# A nanobody against [Ribosomal protein bS18]-alanine N-acetyltransferase

Target, from a Gammaproteobacteria bacterium: MTPECMTLADVPRVAFIESRVSLSPWSQAIFRDCLKAKYHCWVYRADQVSAYLVLSCAAEEAHLLNIAVDPKEQGKGLGGKFLDFAIAQGREERVRRIFLEVRPSNRRAQALYRSRGFALLHERKDYYGPPHPENALVFFLDL

Starting nanobody, numbered sequentially along the chain: QVQLVESGGGLVQPGRSLRLSCAASGYRIVADRLAWYRQAPGKQRELVASISVTGSTNYADSVKGRFTISRDNGKNTVYLQMNSLKPEDTAVYYCNVGRRDYWGQGTQVTVSS

A model of the two together, with the target as the first chain:
């Protein structure tokens, strides 16, 4: 299954998945703004959108701003494959380093990132706000 | 080139208001945590206010109830409305895009009679 460019038509389904997997879900408006800003937004489509990512590339840096898999499709290695795709996109854009933030409570995502060579850089205090306040762990990968 | 440019600082009397703006260029801030920090002479830079991607806000205790952070993704800008200003609010104010550790050059706010 090859990732495809996210379109405006995908946004309602992407936001629906987002509302089920995130403690601080992005709205449809945020996803539309990312598309308008020409961020690298990708989806996996089987019968319907089952995963998505948003990657911002600038100044030889990339930030993996969002990556998620539909709960019904989790446990099939799709998150790892999509992360590998994000890394490949960073290399194509000649990015030297990829950054991301993750909740300390999200141990599964942390394990996935570490498995791909991401390392802990530092912790940002009070990064995630209400209703589920939490610090963020900042991870990076040198390309 | 990515630039963050703060504006809106100045000299004001205690009790008055100022609105700071930080305009980003070369980078879209639509999906980033944004923050205002301040640094008074001889002190460490401290967090004043932050706003998440989804709009959740956080404030230092010393400014809670008086300051309001906001964002306008369409204008690629973050704001700090500062009401009921006190002499202890005197500092250089910096905006920050937390994901990328981008900082502006700062704008001076001086509160004195």
């Amino acid at each position: 299954m090859t990732p495809e460019c996210m379109t405006l038509a995908d946004v309602p389904r992407v936001a629906f998945i987002e509302s089920r997997v995130s403690l601080s879900p992005w709205s449809q408006a945020i996803f539309r703004d990312c598309l308008k800003a020409k961020y690298h937004c990708w989806v996996y489509r089987a019968d319907q959108v089952s995963a998505y990512l948003v990657l911002s590339c600038a100044a030889e840096e990339a930030h993996l701003l969002n990556i998620a898999v539909d709960p019904k499709e989790q446990g099939k290695g799709l998150g790892g494959k999509f992360l590998d795709f994000a890394i490949a996109q960073g290399r194509e854009e000649r990015v030297r380093r990829i950054f991301l933030e993750v909740r300390p409570s999200n141990r599964r995502a942390q394990a996935l990132y570490r498995s791909r060579g991401f390392a802990l850089l530092h912790e940002r205090k009070d990064y995630y706000g209400p209703p589920h306040p939490e610090n963020a762990l900042v991870f990076f990968l040198d390309l | 080139q990515v630039q963050l440019v703060e504006s809106g600082g100045g000299l004001v009397q205690p009790g008055r208001s100022l609105r700071l703006s930080c305009a980003a260029s070369g980078y879209r801030i639509v999906a980033d945590r944004l923050a205002w920090y301040r640094q008074a002479p001889g002190k460490q830079r401290e967090l004043v206010a932050s706003i998440s991607v989804t709009g959740s806000t956080n404030y230092a205790d010393s400014v809670k109830g008086r300051f309001t952070i906001s964002r306008d993704n369409g204008k690629n800008t973050v704001y700090l409305q500062m009401n009921s200003l006190k002499p202890e609010d005197t500092a250089v104010y910096y905006c920050n895009v937390g994901r990328r550790d981008y900082w502006g050059q700062g704008t001076q706010v001086t509160v004195s009679s």

Every structure and binding outcome described here is computed rather than measured.

## CDR1 and the target helix

Q: Binder V30, in CDR1, rests on D33 and C34 of a target helix. What does V30W do?

A: Predicted affinity falls sharply, and the starting design remains the parent. The variant has no reliable modelled pose. Tryptophan is probably too bulky to fit against the helix.

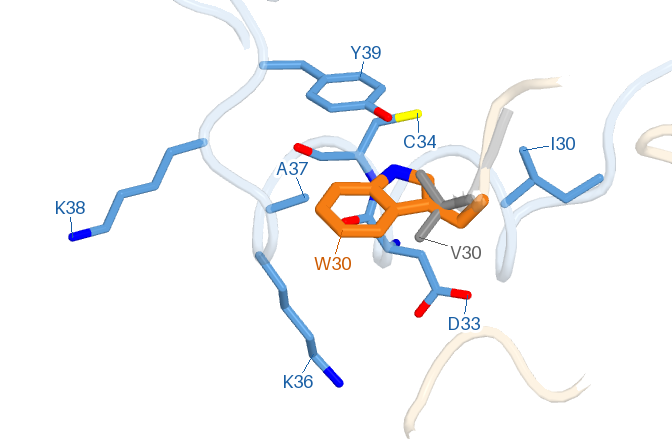
V30W laid onto the parent's pose near target D33, C34 and Y39, with the old side chain gray, the new one orange and target residues blue. Each close-up shows one of several predicted models, with close polar atoms joined by dashes; the text follows the consensus of the predictions, so the two can differ.

Q: How does V30Y fare against the same two helix residues?

A: Again predicted affinity falls steeply, and no convincing placement emerges. Two aromatic substitutions now suggest that this site has little room for a ring.

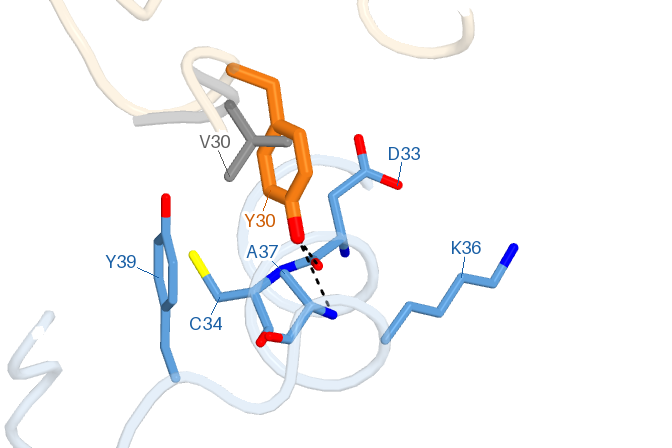
V30Y beside target D33, C34, A37 and Y39.

Q: Binder A31, also in CDR1, sits against target W26. What follows from A31S?

A: The result is a large fall in predicted affinity, with the binding pose left uncertain. Serine adds only a hydroxyl, so the site may be too snug, or too nonpolar, to accept even that.

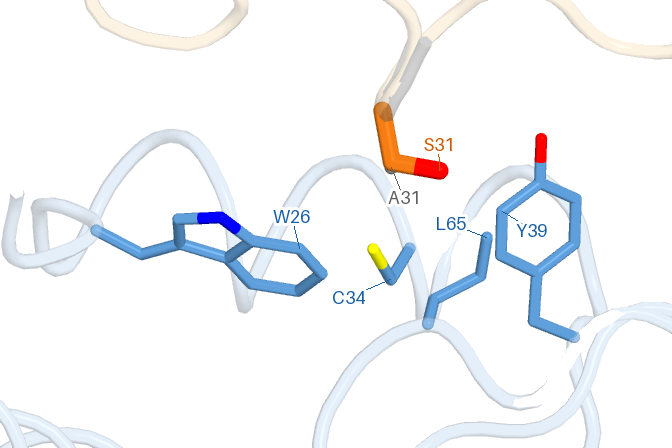
A31S with target W26, C34, Y39 and L65.

Q: Binder R28 in CDR1 lies against target A37 and Y39, and its backbone hydrogen-bonds to Y39. What happens with R28Q?

A: Predicted affinity is essentially unchanged, and the parent stays. Glutamine keeps all these contacts, while binder A31 picks up target L65. The positive charge appears dispensable here.

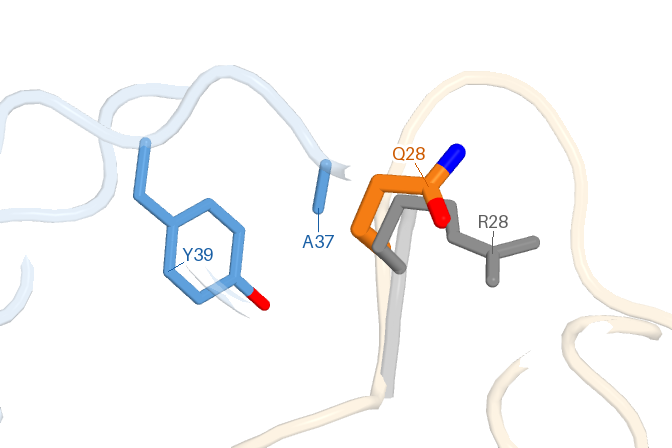
R28Q next to target A37 and Y39.

## The target strands and nearby loops

Q: Binder R100 in CDR3 forms a salt bridge with target E61, hydrogen-bonds to target S56 and the E61 backbone, and leans on target S56 and H63. What is the effect of R100G?

A: Predicted affinity holds about level, so the substitution is not kept. Glycine only grazes H63, and binder R99 loses a hydrogen bond to target Y127. New contacts may compensate: binder Y27 meets target H63, binder A31 meets target L65, and R99 makes a backbone hydrogen bond with target E101.

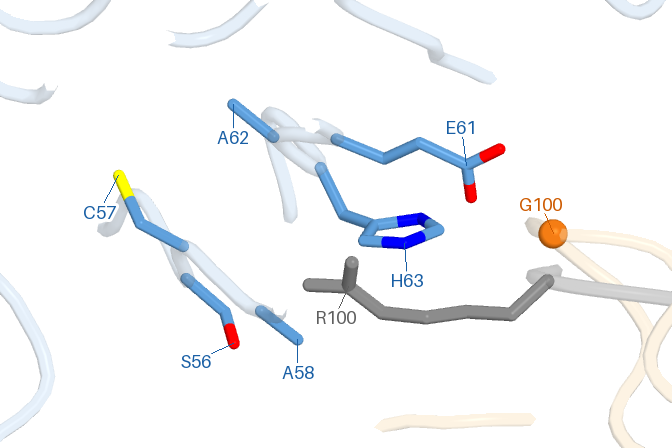
R100G near target S56, E61 and H63.

Q: Back in CDR1, what does A31I do where alanine touches target W26?

A: Predicted affinity falls a long way, and the complex cannot be modelled with confidence. Since polar serine and nonpolar isoleucine both fare badly, tight space is the simplest inference.

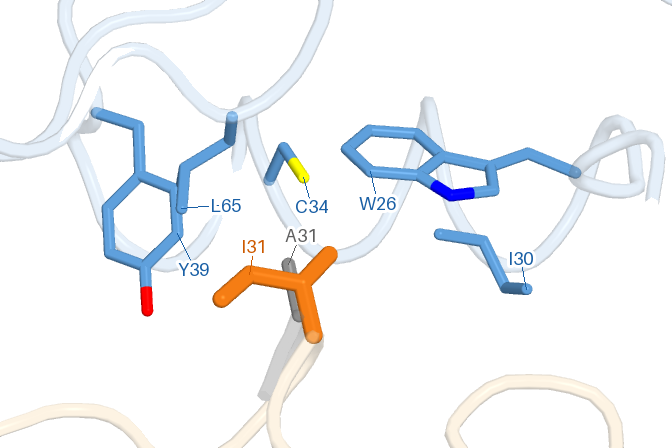
A31I among target W26, I30, C34, Y39 and L65.

Q: Binder S56 in CDR2 hydrogen-bonds to the backbone of target P130. How does S56L compare?

A: It makes predicted affinity fall. Leucine merely brushes P130, and the bond from binder R99 to target Y127 also goes. This loop backbone probably needs a polar partner, which a leucine side chain cannot be.

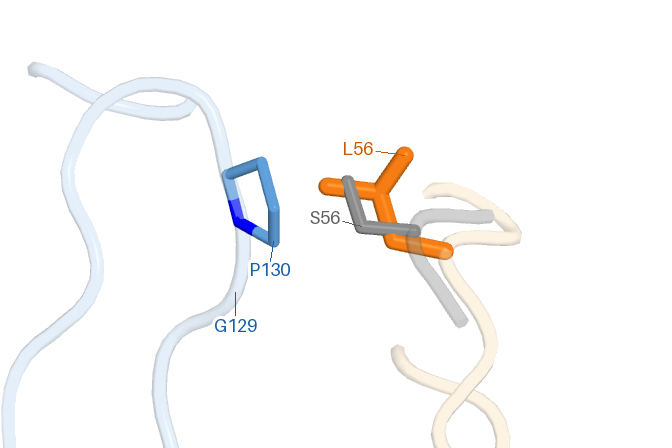
S56L beside target G129 and P130.

Q: Binder Y102, at the end of CDR3, makes only glancing contact with target A58 and E61. What comes of Y102D?

A: Predicted affinity rises, and this variant becomes the parent. The local contacts do not explain it, since aspartate puts a negative charge near the acidic E61.

The benefit may come from shifts elsewhere. Binder Y37 and N96 gain hydrogen bonds to target R124, and binder R99 gains one to target H63. Meanwhile R99 lets go of target L65 and Y127, and binder R100 loses its bond to the backbone of target S56.

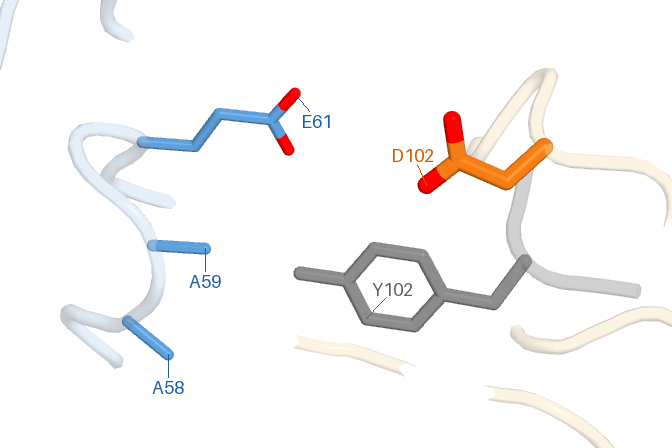
Y102D with target A58, A59 and E61.

## CDR2 and CDR1 along the target loops

Q: Binder N58 in CDR2 lies against target P130. What does N58Y bring?

A: Predicted affinity falls below that of the Y102D parent. Tyrosine settles on target D126 instead, and binder Y27 gains contact with target A58. However, binder Y37 loses its bond to target R124, and binder R99 leaves target L100. The larger ring may nudge the nanobody out of position.

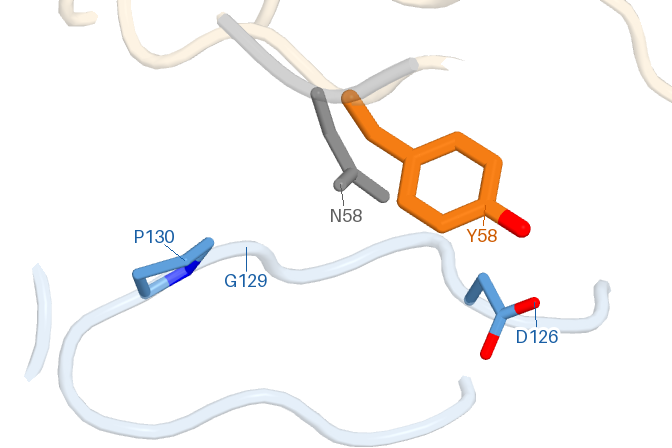
N58Y near target D126, G129 and P130.

Q: In this parent, binder V30 touches target D33 and C34 and makes a backbone hydrogen bond with target Y39. What about V30I?

A: Predicted affinity rises, and Y102D/V30I is the new parent. Isoleucine keeps the backbone bond and the D33 contact, and trades C34 for Y39. One extra carbon seems enough to reach the tyrosine without the crowding that aromatic side chains probably cause.

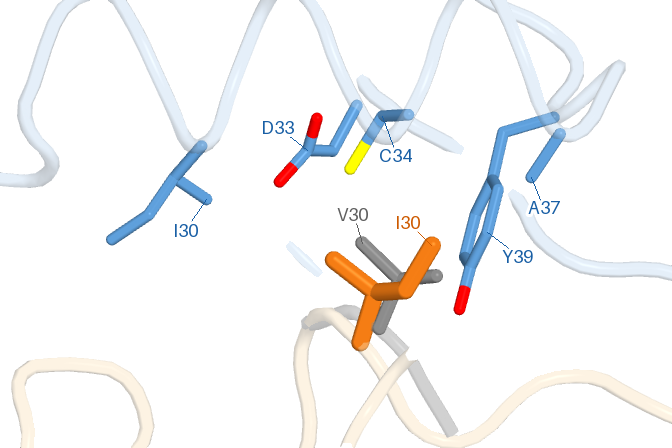
V30I with target I30, D33, C34 and Y39.

Q: Binder S50 in CDR2 has no lasting contact with the target. How does S50K turn out?

A: There is a steep fall in predicted affinity. Lysine hydrogen-bonds to the backbone of target D126, and binder I30 and R99 gain contact with target C34 and L65, respectively. But three hydrogen bonds disappear: binder R33 to target Y127, binder Y37 to target R124, and binder S56 to target P130. The long side chain plausibly pries this stretch of the target away.

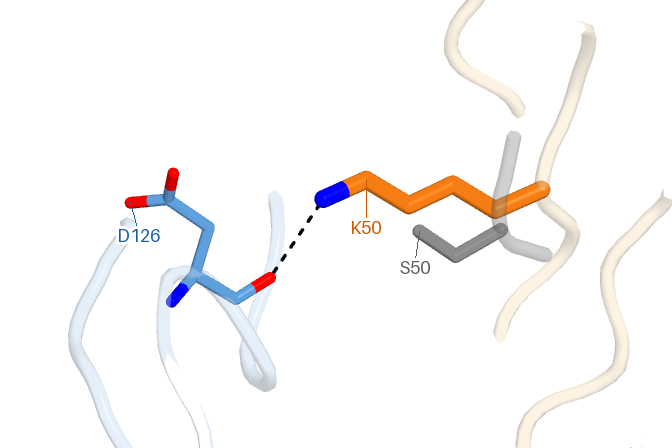
S50K beside target D126.

Q: Binder Y27 in CDR1 just skims target A58. What does Y27S change?

A: Predicted affinity falls. Serine makes only faint contact with target S56 and A58, binder V2 loses its hold on target A59, and binder D102 is no longer near target E61. The ring may support neighboring parts of the binder more than it grips the target.

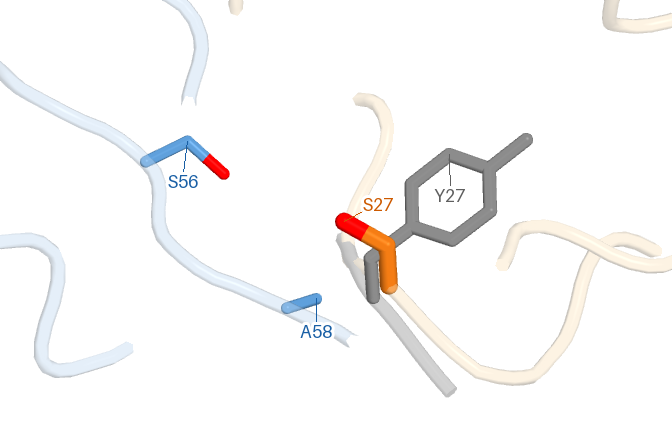
Y27S near target S56 and A58.

Q: Binder V53 in CDR2 nestles against target W26 and I30. What happens with V53I?

A: Predicted affinity falls heavily. Isoleucine touches the same two residues, but binder T54 loses target W26, and binder I30 loses both its packing and its backbone bond with target Y39. This spot is probably full already, so an added carbon displaces the neighbors.

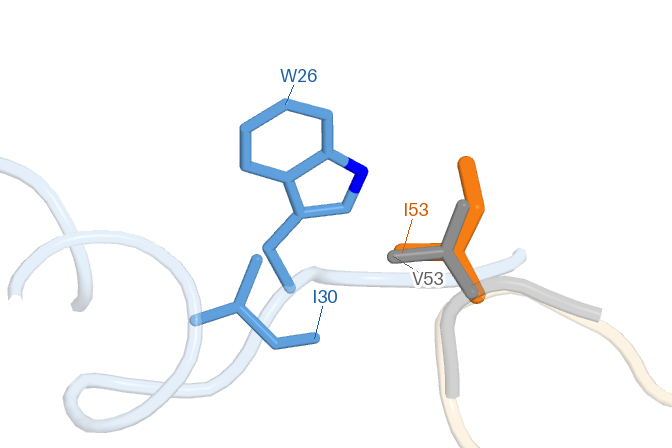
V53I against target W26 and I30.

## The arginines of CDR3 and CDR1

Q: Binder R99 in CDR3 forms a salt bridge with target E101, hydrogen-bonds to target H63, and lies across target H63, F99, L100, E101 and V138. What does R99Y do?

A: A large fall in predicted affinity follows. Tyrosine covers much of the same strand surface and hydrogen-bonds to E101, but cannot form a salt bridge. Binder Y27 gains target A58, while binder N96 loses its bond to target R124 and binder R100 detaches from H63. This site likely needs a flexible, positively charged side chain.

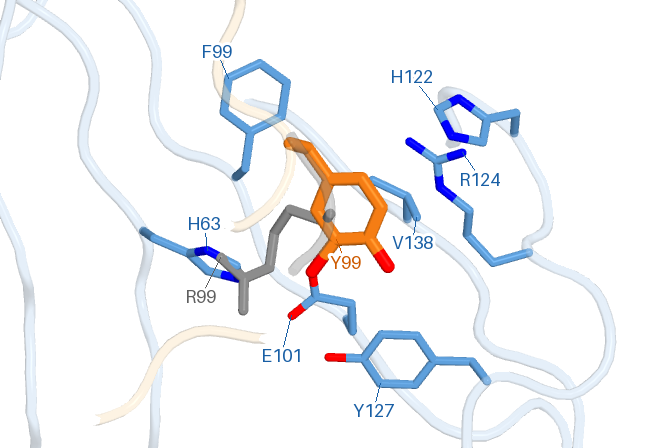
R99Y with target H63, F99, E101, R124 and V138.

Q: Binder R33 in CDR1 rests on target Y127 and hydrogen-bonds to its backbone, close to the similarly charged target R124. How does R33P fare?

A: Predicted affinity falls far below the parent's. Proline still touches Y127 and removes the like-charge pairing, but it cannot donate a hydrogen bond. Binder Y37 also loses target R124, and binder R99 loses target V138. The missing bonds, and perhaps a distorted backbone, appear to outweigh any relief from repulsion.

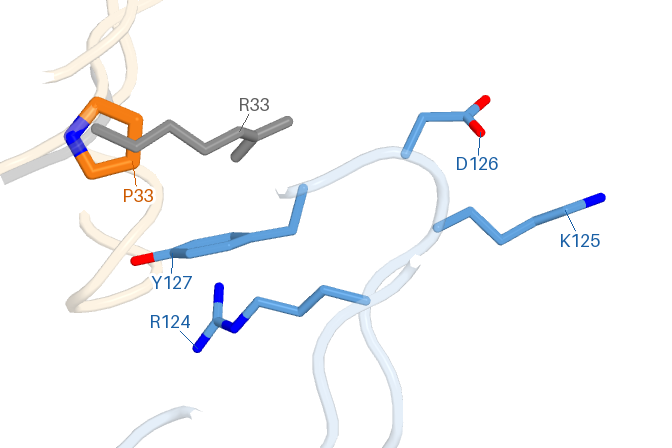
R33P beside target R124, D126 and Y127.

Q: Binder R28 now contacts target Y39 through packing and a backbone hydrogen bond. What is the result of R28M?

A: Predicted affinity falls. Methionine keeps both contacts and adds target A37, but binder I30 no longer leans on Y39. Because glutamine was tolerated in an earlier parent, a polar tip may matter more than charge, though the contacts leave this open.

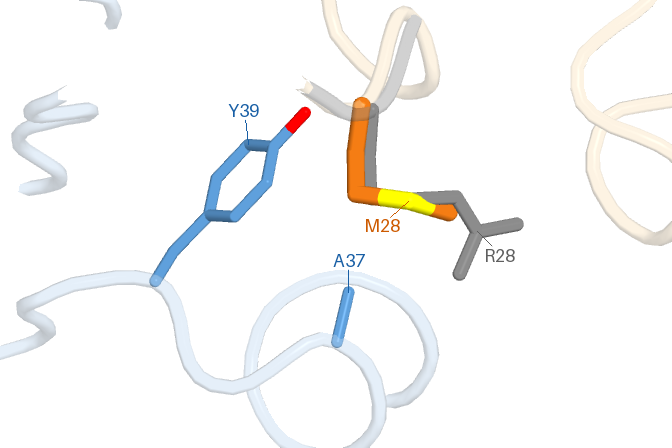
R28M next to target A37 and Y39.

## What the target wants

The best design is V30I/Y102D, with a confidently modelled interface and a predicted affinity far above that of the starting nanobody.

Final sequence: QVQLVESGGGLVQPGRSLRLSCAASGYRIIADRLAWYRQAPGKQRELVASISVTGSTNYADSVKGRFTISRDNGKNTVYLQMNSLKPEDTAVYYCNVGRRDDWGQGTQVTVSS

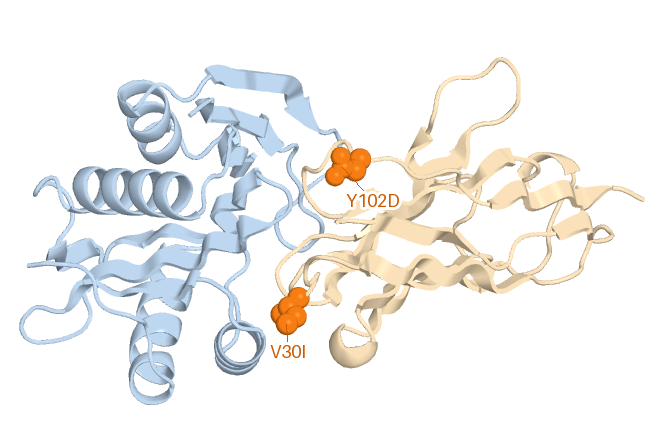
The whole final complex, with the target pale blue, the binder pale orange and the side chains changed by V30I and Y102D as orange spheres.

Around the target's helix, W26 and Y39, the predictions favor closely fitted nonpolar side chains: isoleucine at binder position 30, alanine at 31 and valine at 53. Aromatic rings at 30, and even modest growth at 31 or 53, are best avoided. Position 28 seems to suit a long polar residue, with its backbone bonded to target Y39.

On the target's strands, they favor arginine at binder position 99, paired with target E101 and H63, whereas binder R100 appears replaceable, at least in the starting design. Aspartate is preferred to tyrosine at binder position 102, probably for indirect reasons, and tyrosine to serine at 27.

From target R124 to P130, the predictions favor preserving the hydrogen bonds made by binder R33, Y37, S56, N96 and the G98 backbone. That means keeping binder positions 50, 56 and 58 small and polar and avoiding proline at 33. A new contact here is not expected to help if it costs the bonds already in place.